Researcher: The target is a YciI family protein from Microbacterium.

Target sequence: MDFLITAHDADDAIERRREHRPAHLENVRRVARGGHVRSAGAILDAEGQMVGSTLHVTFPSRRDLQAWLDSDPYTVGQVWQTVSVQEIRLANLSDPAPQ

Starting antibody Fv, numbered sequentially along its heavy (H:) and light (L:) chains: VH: DVQLQESGPSLVKPSQTLSLTCSVTGDSLRFQEWSWIRKFPGNRLEYMGYVFYDGDTFYNPSLKSRISITRDTSKNQYYLDLNSVTTEDTATYYCANLVKGYWGQGTLVTVSA VL: DIVLTQSPATLSVTPGNSVSLSCRASQSVGVLLHWYQQKSHESPRLLIKAASKLMSGIPSRFSGSGSGTDFTLSINSVETEDFGMYFCQQSKGKNFTFGGGTKLEIK

In silico complex, binder last:
């Protein structure tokens, strides 16, 4: 199942995000090595400051995704104030096979 | 309700392998870290390591040559093997999910001739 | 390894008084510092996650503060059920470490 994750940082999270980012990236890389991450990145404000996260992931179920999100250093370290999870369907952008 | 339960022998002879099982109910092992911790006489806690649900591990460097942590997701169990034990390995052993704060009740393992 | 130093080692208190327990890290752990209570013959109980987040079911007389290297657990108006061992634990690195503990005992 494919999910779009949109997370927004707490107003006071700038220093917490900087402190915990290495552990967060390692947690993301760990499931990325298993093929569970299509893309991931920071959401930027107009000044280029990181103020959130967006992830495009694939997990067997919403429950499995939530278990992983609960353990993320940005969850535990209180960087993310809100986290939205939306199931999505990916378009097939590969060229059609010749007939 | 999530419950973790350690099982295994309470007495192990020096030079043998200490083997423990943690049975998890109320939650799945999937996409989480599952840890072993021990408490020595005198109340010192030592983190031993974890297994991630996919089989990836981290071991405390002080134990690295002797420790193995494995899992069986189909049984919702994970395991500790500690090789070549000595009397200094006498401790209460806990299984835990430290992120969520779930702990087993602990099992005392005595290493004695 | 990140060494956690707890002080005092023993704290004697009359019920109704307030206390503070210290945990100092050898290097910054950000807010990835957690507090546990362990009573005799029981498993550790997570009280405070991420320096200051009170866990569900924990009395509001418990609070945590700090970031980086200096952390405090405060108990406002200690009750008789609060006596026991208190440990801090860091999760910044993969090799989690625990403090040596503070024993809270009746005066």
């Amino acid at each position: 199942m494919d999910f779009l994750i949109t997370a927004h940082d707490a107003d006071d999270a700038i220093e917490r995000r900087r402190e915990h980012r290495p552990a967060h990236l390692e947690n993301v890389r760990r499931v990325a090595r298993g093929g569970h991450v299509r893309s991931a990145g920071a959401i930027l404000d107009a000044e280029g400051q990181m103020v959130g996260s967006t992830l495009h992931v694939t997990f067997p179920s919403r429950r499995d995704l939530q278990a992983w999100l609960d353990s993320d250093p940005y969850t535990v370290g209180q960087v993310w104030q809100t986290v939205s999870v939306q199931e999505i369907r990916l378009a097939n952008l590969s060229d059609p096979a010749p007939q | 309700d999530v419950q973790l339960q350690e099982s295994g022998p309470s007495l192990v002879k020096p030079s043998q392998t200490l083997s423990l099982t943690c049975s998890v109910t109320g939650d799945s092992l999937r996409f989480q870290e599952w840890s072993w911790i021990r408490k020595f006489p005198g109340n010192r806690l030592e983190y031993m390591g974890y297994v991630f649900y996919d089989g990836d591990t981290f071991y405390n460097p002080s134990l690295k040559s002797r420790i193995s942590i494995t899992r069986d997701t189909s049984k919702n169990q994970y395991y500790l093997d500690l090789n070549s034990v000595t009397t200094e390995d006498t401790a209460t052993y806990y299984c835990a999910n430290l992120v969520k704060g779930y702990w087993g009740q602990g099992t005392l393992v005595t290493v004695s001739a | 390894d990140i060494v956690l130093t707890q002080s005092p080692a023993t704290l004697s208190v009359t019920p109704g008084n307030s206390v503070s327990l210290s945990c100092r890290a050898s290097q910054s752990v950000g807010v990835l510092l957690h507090w546990y209570q362990q009573k005799s013959h029981e498993s550790p109980r997570l009280l405070i996650k991420a320096a200051s987040k009170l866990m569900s079911g924990i009395p509001s007389r418990f609070s945590g503060s700090g970031s980086g290297t200096d952390f405090t657990l405060s108990i406002n108006s200690v009750e008789t059920e609060d006596f026991g061992m208190y440990f801090c634990q860091q999760s910044k690195g993969k090799n989690f470490t625990f403090g040596g503990g503070t024993k809270l005992e009746i005066k």

Modeller: All structures and outcomes here come from computation, not experiment.

Researcher: Is binding worse or better with H:Arg30Ser in CDR-H1?

Modeller: Neither; predicted binding is about the same, so arginine stays. Serine trades a salt bridge with the target's Asp64 for a hydrogen bond. New links from H:Tyr50 to the target's Arg30 and from H:Lys100 to its Asp70 may compensate.

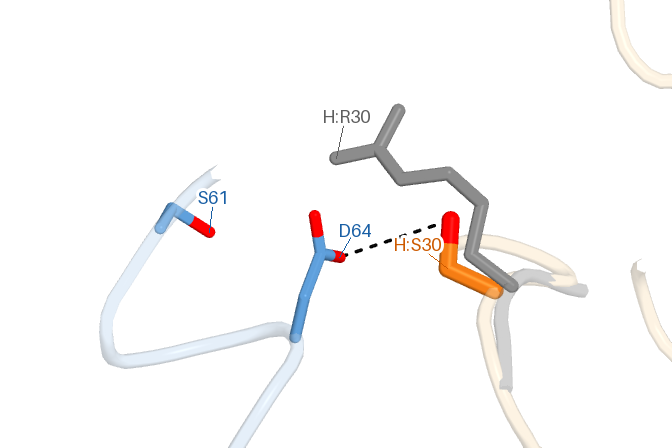
H:Arg30Ser near the target's Ser61 and Asp64, with the old side chain gray, the new one orange and target residues blue. In every panel, a dashed line is a polar contact in that particular model; the description keeps to bonds found in a majority of the models.

Researcher: Is H:Phe52Pro in CDR-H2 likely to hurt the interaction?

Modeller: Yes, it likely hurts badly. Phenylalanine rests against the target's Arg30 and Val31, and the variant has no reliable modelled placement. Proline probably removes that broad nonpolar surface and may distort the backbone.

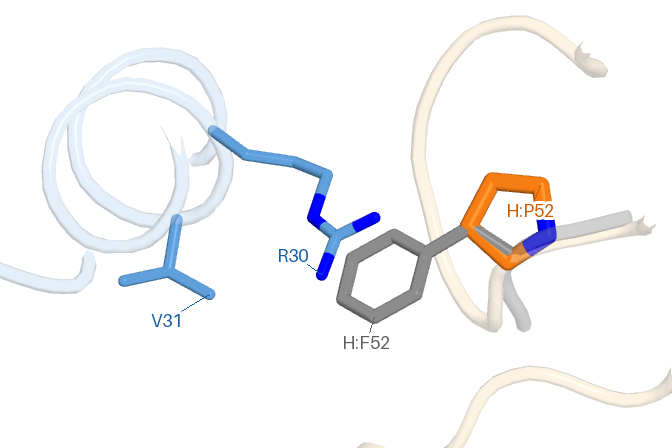
H:Phe52Pro overlaid on the earlier pose, with the target's Arg30 and Val31.

Researcher: Give me a call on neighbouring H:Tyr53Asn: keep, cut, or indifferent?

Modeller: Cut; predicted binding falls sharply. Tyrosine hydrogen-bonds to the target's His36. Asparagine can also form hydrogen bonds, but may lack the reach or bulk. That is tentative, since the variant's position on the target is uncertain.

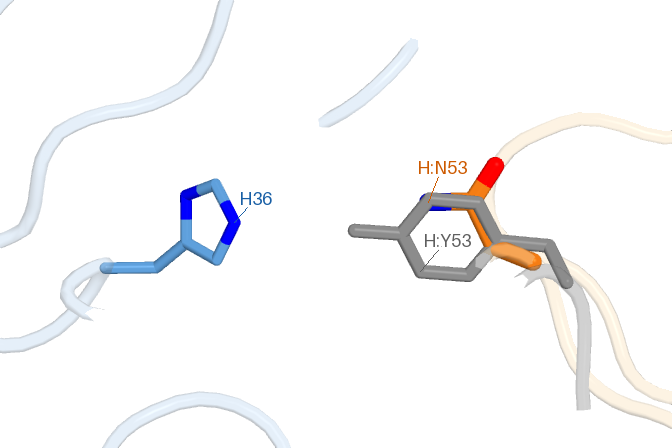
H:Tyr53Asn overlaid on the earlier pose, with the target's His36.

Researcher: Does H:Asp27Tyr in CDR-H1 make binding worse or better?

Modeller: Much worse, by prediction, with no dependable binding arrangement. Aspartate only grazes the target's Arg63, which hardly explains the drop. Its negative charge may suit that neighbour, or tyrosine may disturb the loop.

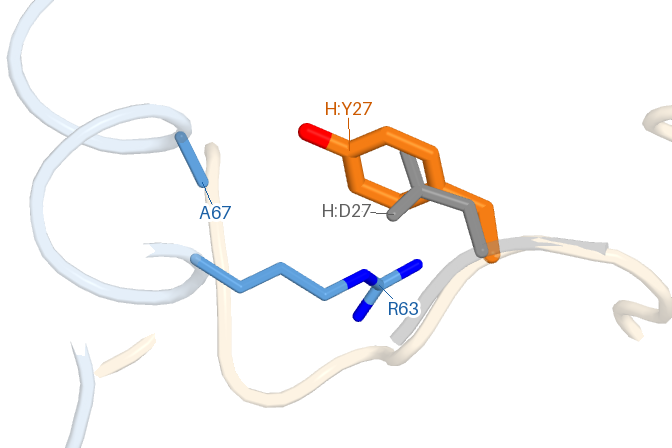
H:Asp27Tyr overlaid on the earlier pose, with the target's Arg63 and Ala67.

Researcher: Would H:Gly55Glu in CDR-H2 hurt the interaction?

Modeller: No, it is predicted to help, and this becomes the best design so far. Neither residue touches the target consistently. L:Ala50 gains a backbone hydrogen bond to the target's Gln78, but that is on the other antibody chain, so any effect is presumably indirect.

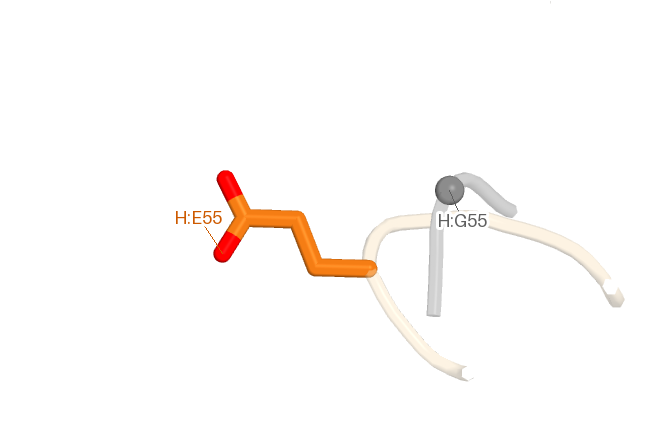
H:Gly55Glu, with no target residue close enough to show.

Researcher: Keep, cut, or indifferent on H:Phe31Leu in CDR-H1?

Modeller: Cut; modelled binding is far worse than for the best design so far. Phenylalanine nestles among the target's His36, Phe59, Pro60 and Asp64, while the leucine variant cannot be placed with confidence. A smaller, nonaromatic side chain may underfill that site.

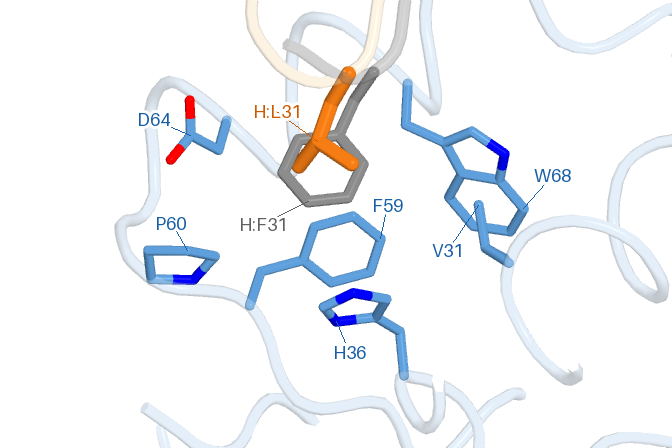
H:Phe31Leu overlaid on the earlier pose, with the target's Val31, His36, Phe59, Pro60, Asp64 and Trp68.

Researcher: Is binding worse or better with H:Phe31Trp?

Modeller: Predicted to be worse, so phenylalanine stays. Tryptophan keeps the same partners and adds the target's Val31 and Trp68. However, the salt bridge from H:Arg30 to the target's Asp64 disappears, as does the L:Ala50 hydrogen bond. The larger ring may nudge the antibody out of position.

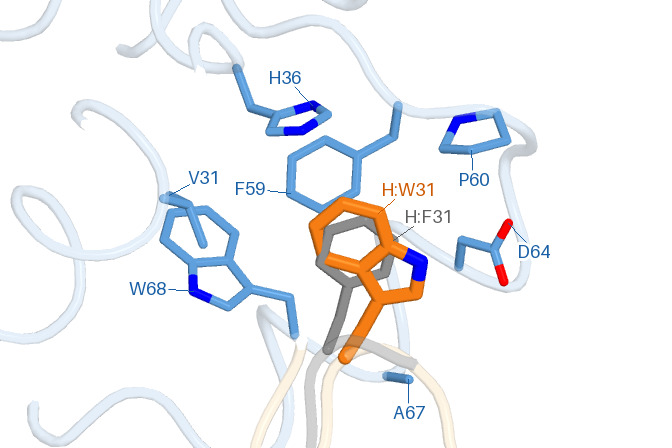
H:Phe31Trp among the target's Val31, His36, Phe59, Pro60, Asp64, Ala67 and Trp68.

Researcher: Is L:Lys92Ser in CDR-L3 likely to weaken the interaction?

Modeller: Yes, a large loss is expected. Lysine forms a salt bridge with the target's Glu19, which short, neutral serine cannot reproduce. No trustworthy complex emerges, suggesting that this charge pair helps anchor the light chain.

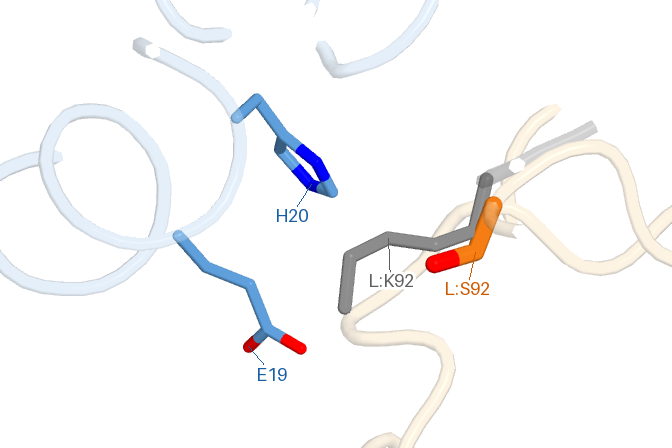
L:Lys92Ser overlaid on the earlier pose, with the target's Glu19 and His20.

Researcher: What is your call on L:Leu32His in CDR-L1?

Modeller: Cut; predicted binding worsens. Leucine lies against the target's His20 and Val76, whereas the more polar histidine only skims its Glu19, His20 and Ala23. L:Ser28 and L:Gly30 lose their hydrogen bonds to the target's Glu19. Gains elsewhere, including a salt bridge from H:Asp56 to the target's Arg30, apparently fail to compensate.

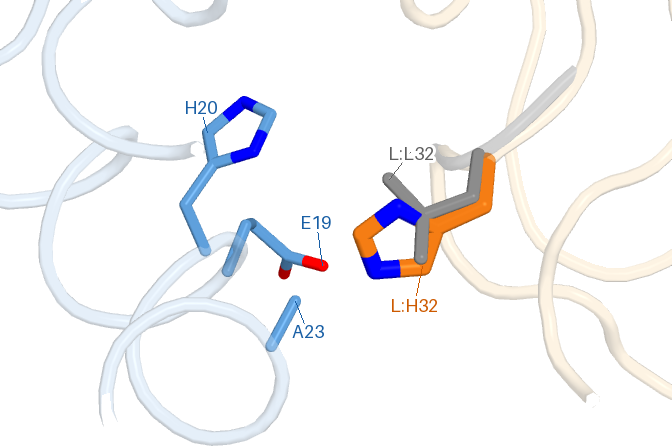
L:Leu32His with the old binder overlaid on the new pose, beside the target's Glu19, His20 and Ala23.

Researcher: Worse or better with L:Phe96Lys in CDR-L3?

Modeller: Better, as modelled, making this the best design so far, with H:Glu55 retained. Neither side chain steadily contacts the target, and L:Ala50 loses its hydrogen bond to the target's Gln78. The contacts leave this gain unexplained.

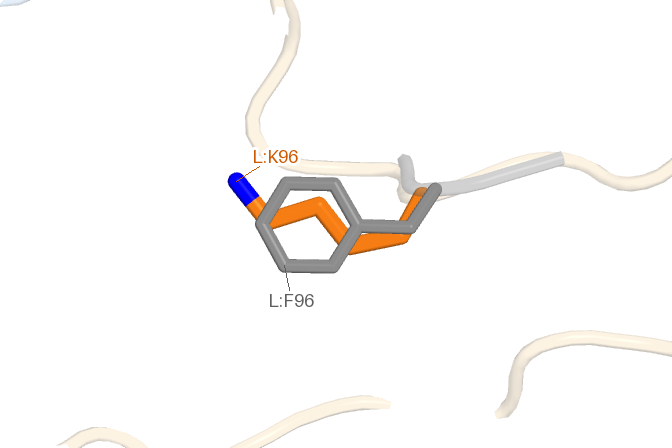
L:Phe96Lys, with no target residue near enough to draw.

Researcher: Would L:Gly30Phe in CDR-L1 harm the interaction?

Modeller: Yes, severely, the prediction says. Glycine just brushes the target's Glu19 and His20, and phenylalanine presses against both. Meanwhile L:Ser28 loses its hydrogen bond to the target's Glu19, and L:Val31 loses its contact with the target's Arg16 and its backbone hydrogen bond to His20. Added bulk probably displaces the loop.

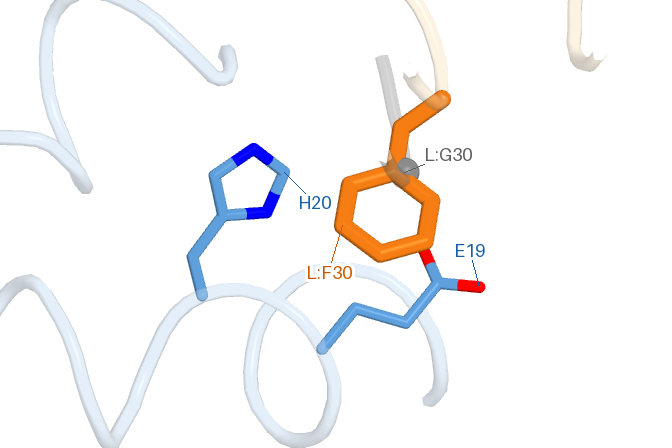
L:Gly30Phe beside the target's Glu19 and His20.

Researcher: Give me a call on H:Phe31Leu, now with L:Lys96 present.

Modeller: Cut; predicted binding again drops steeply. Leucine still meets the target's Phe59 and Asp64, but misses His36, Pro60 and Trp68, which phenylalanine reaches in this design. That supports the idea of an underfilled site.

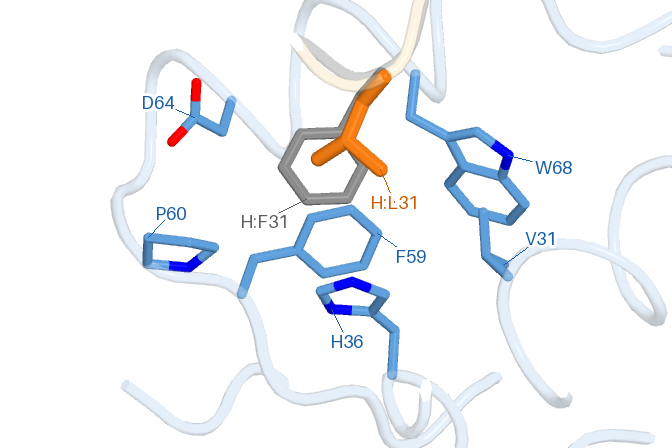
H:Phe31Leu among the target's Val31, His36, Phe59, Pro60, Asp64 and Trp68.

Researcher: Is binding worse or better with L:Gly30Met?

Modeller: Far worse, computationally. Methionine leans on the target's Glu19, but L:Ser28 and L:Val31 lose the same interactions as with phenylalanine. Even a flexible side chain seems too large where glycine lets the loop approach this helix.

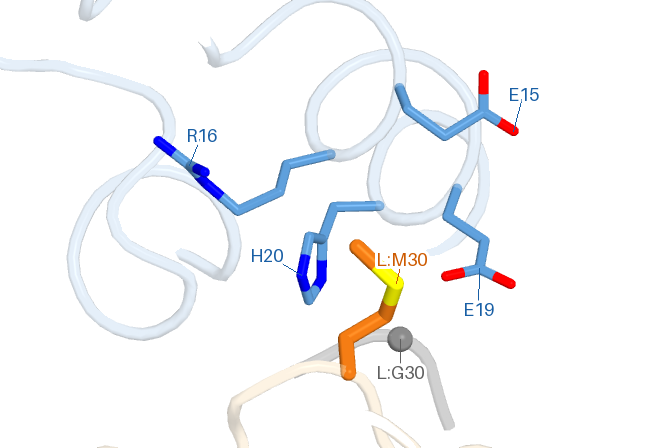
L:Gly30Met near the target's Glu15, Arg16, Glu19 and His20.

Researcher: Is H:Phe31Ile likely to hurt?

Modeller: Yes, the expected loss is large. Of phenylalanine's target partners, isoleucine retains only Phe59. H:Arg30 also comes against the target's Ala67 and Arg63, bringing positive charges together. Hydrophobicity alone seems insufficient without the flat ring.

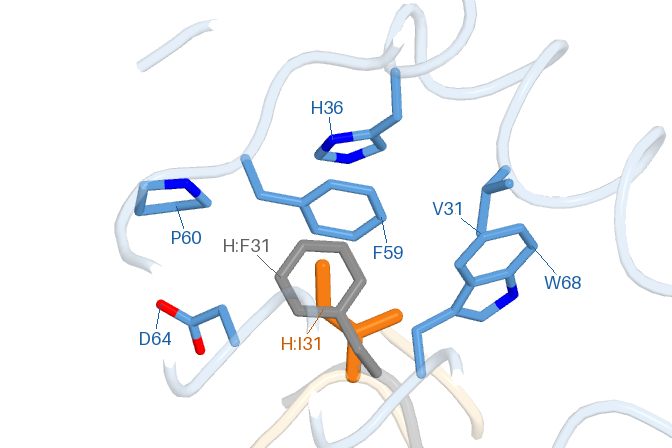
H:Phe31Ile among the target's Val31, His36, Phe59, Pro60, Asp64 and Trp68.

Researcher: Keep, cut, or indifferent on L:Ala50Val in CDR-L2?

Modeller: Cut; modelled binding declines. Alanine touches the target's Gln78, and valine adds its Val76, but L:Val31 loses the backbone hydrogen bond to the target's His20. The branched side chain may hold the neighbouring loop away.

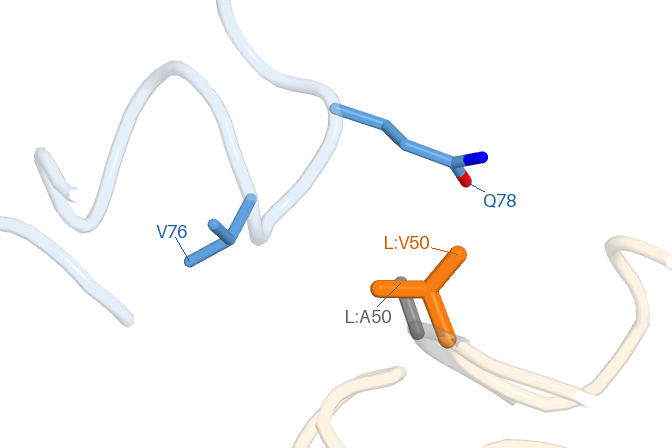
L:Ala50Val beside the target's Val76 and Gln78.

Researcher: Does L:Val31Ile in CDR-L1 leave binding worse or better?

Modeller: Neither; the prediction hardly moves, so valine stays. Isoleucine keeps the contacts with the target's Arg16 and Gly77 and trades side-chain contact with its His20 for Gln78. The backbone hydrogen bond to His20 survives, which may explain the tolerance.

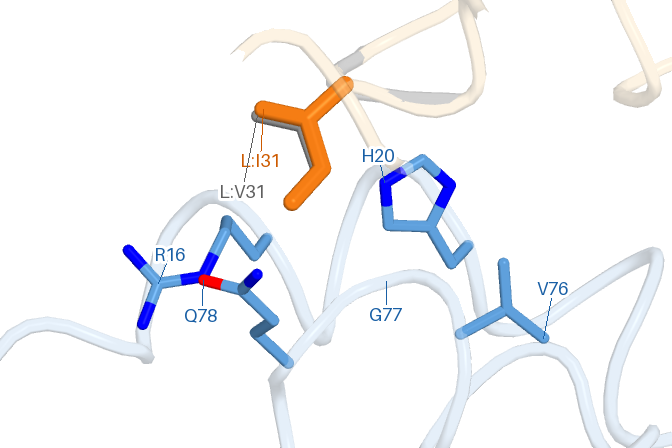
L:Val31Ile among the target's Arg16, His20, Val76, Gly77 and Gln78.

Researcher: Which design is best overall?

Modeller: The one carrying H:Gly55Glu and L:Phe96Lys. It has a confidently modelled interface and is predicted to bind far better than the start, although neither replacement steadily touches the target.

Its sequence: VH: DVQLQESGPSLVKPSQTLSLTCSVTGDSLRFQEWSWIRKFPGNRLEYMGYVFYDEDTFYNPSLKSRISITRDTSKNQYYLDLNSVTTEDTATYYCANLVKGYWGQGTLVTVSA VL: DIVLTQSPATLSVTPGNSVSLSCRASQSVGVLLHWYQQKSHESPRLLIKAASKLMSGIPSRFSGSGSGTDFTLSINSVETEDFGMYFCQQSKGKNKTFGGGTKLEIK

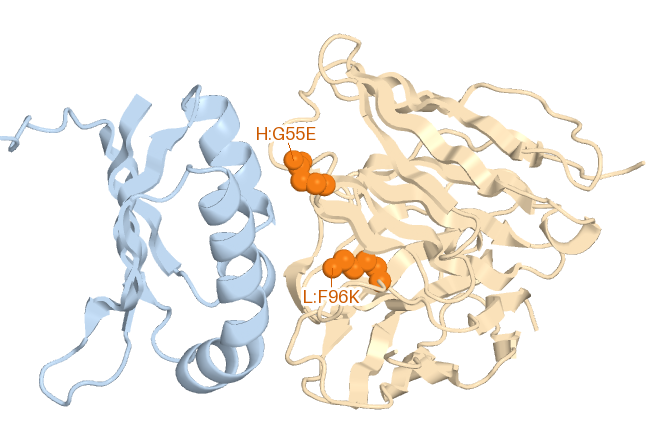
The whole final complex, with the target pale blue, the binder pale orange and the side chains changed from the start as orange spheres.

Researcher: What does this target want from a binder?

Modeller: On the heavy chain, the predictions favor phenylalanine at H:31, fitted against the target's His36, Phe59, Pro60, Asp64 and Trp68, over both aliphatic side chains and tryptophan. They also favor H:Phe52 against the target's Arg30 and Val31, with H:Glu33 pairing with that arginine. H:Asp27 and H:Tyr53 are worth retaining, though each faced only one alternative and the tyrosine's hydrogen bond is absent from the final model. H:30 accepts arginine or serine opposite the target's Asp64.

On the light chain, they favor positive L:Lys92 and hydrogen-bonding L:Ser28 facing the target's Glu19, valine or isoleucine at L:31 with its backbone bonded to the target's His20, and nonpolar L:Leu32 against the target's His20 and Val76. They favor keeping H:Glu55 and L:Lys96, for unclear reasons, and avoiding bulk at L:Gly30 and L:Ala50, where extra contact comes at the cost of neighbouring hydrogen bonds.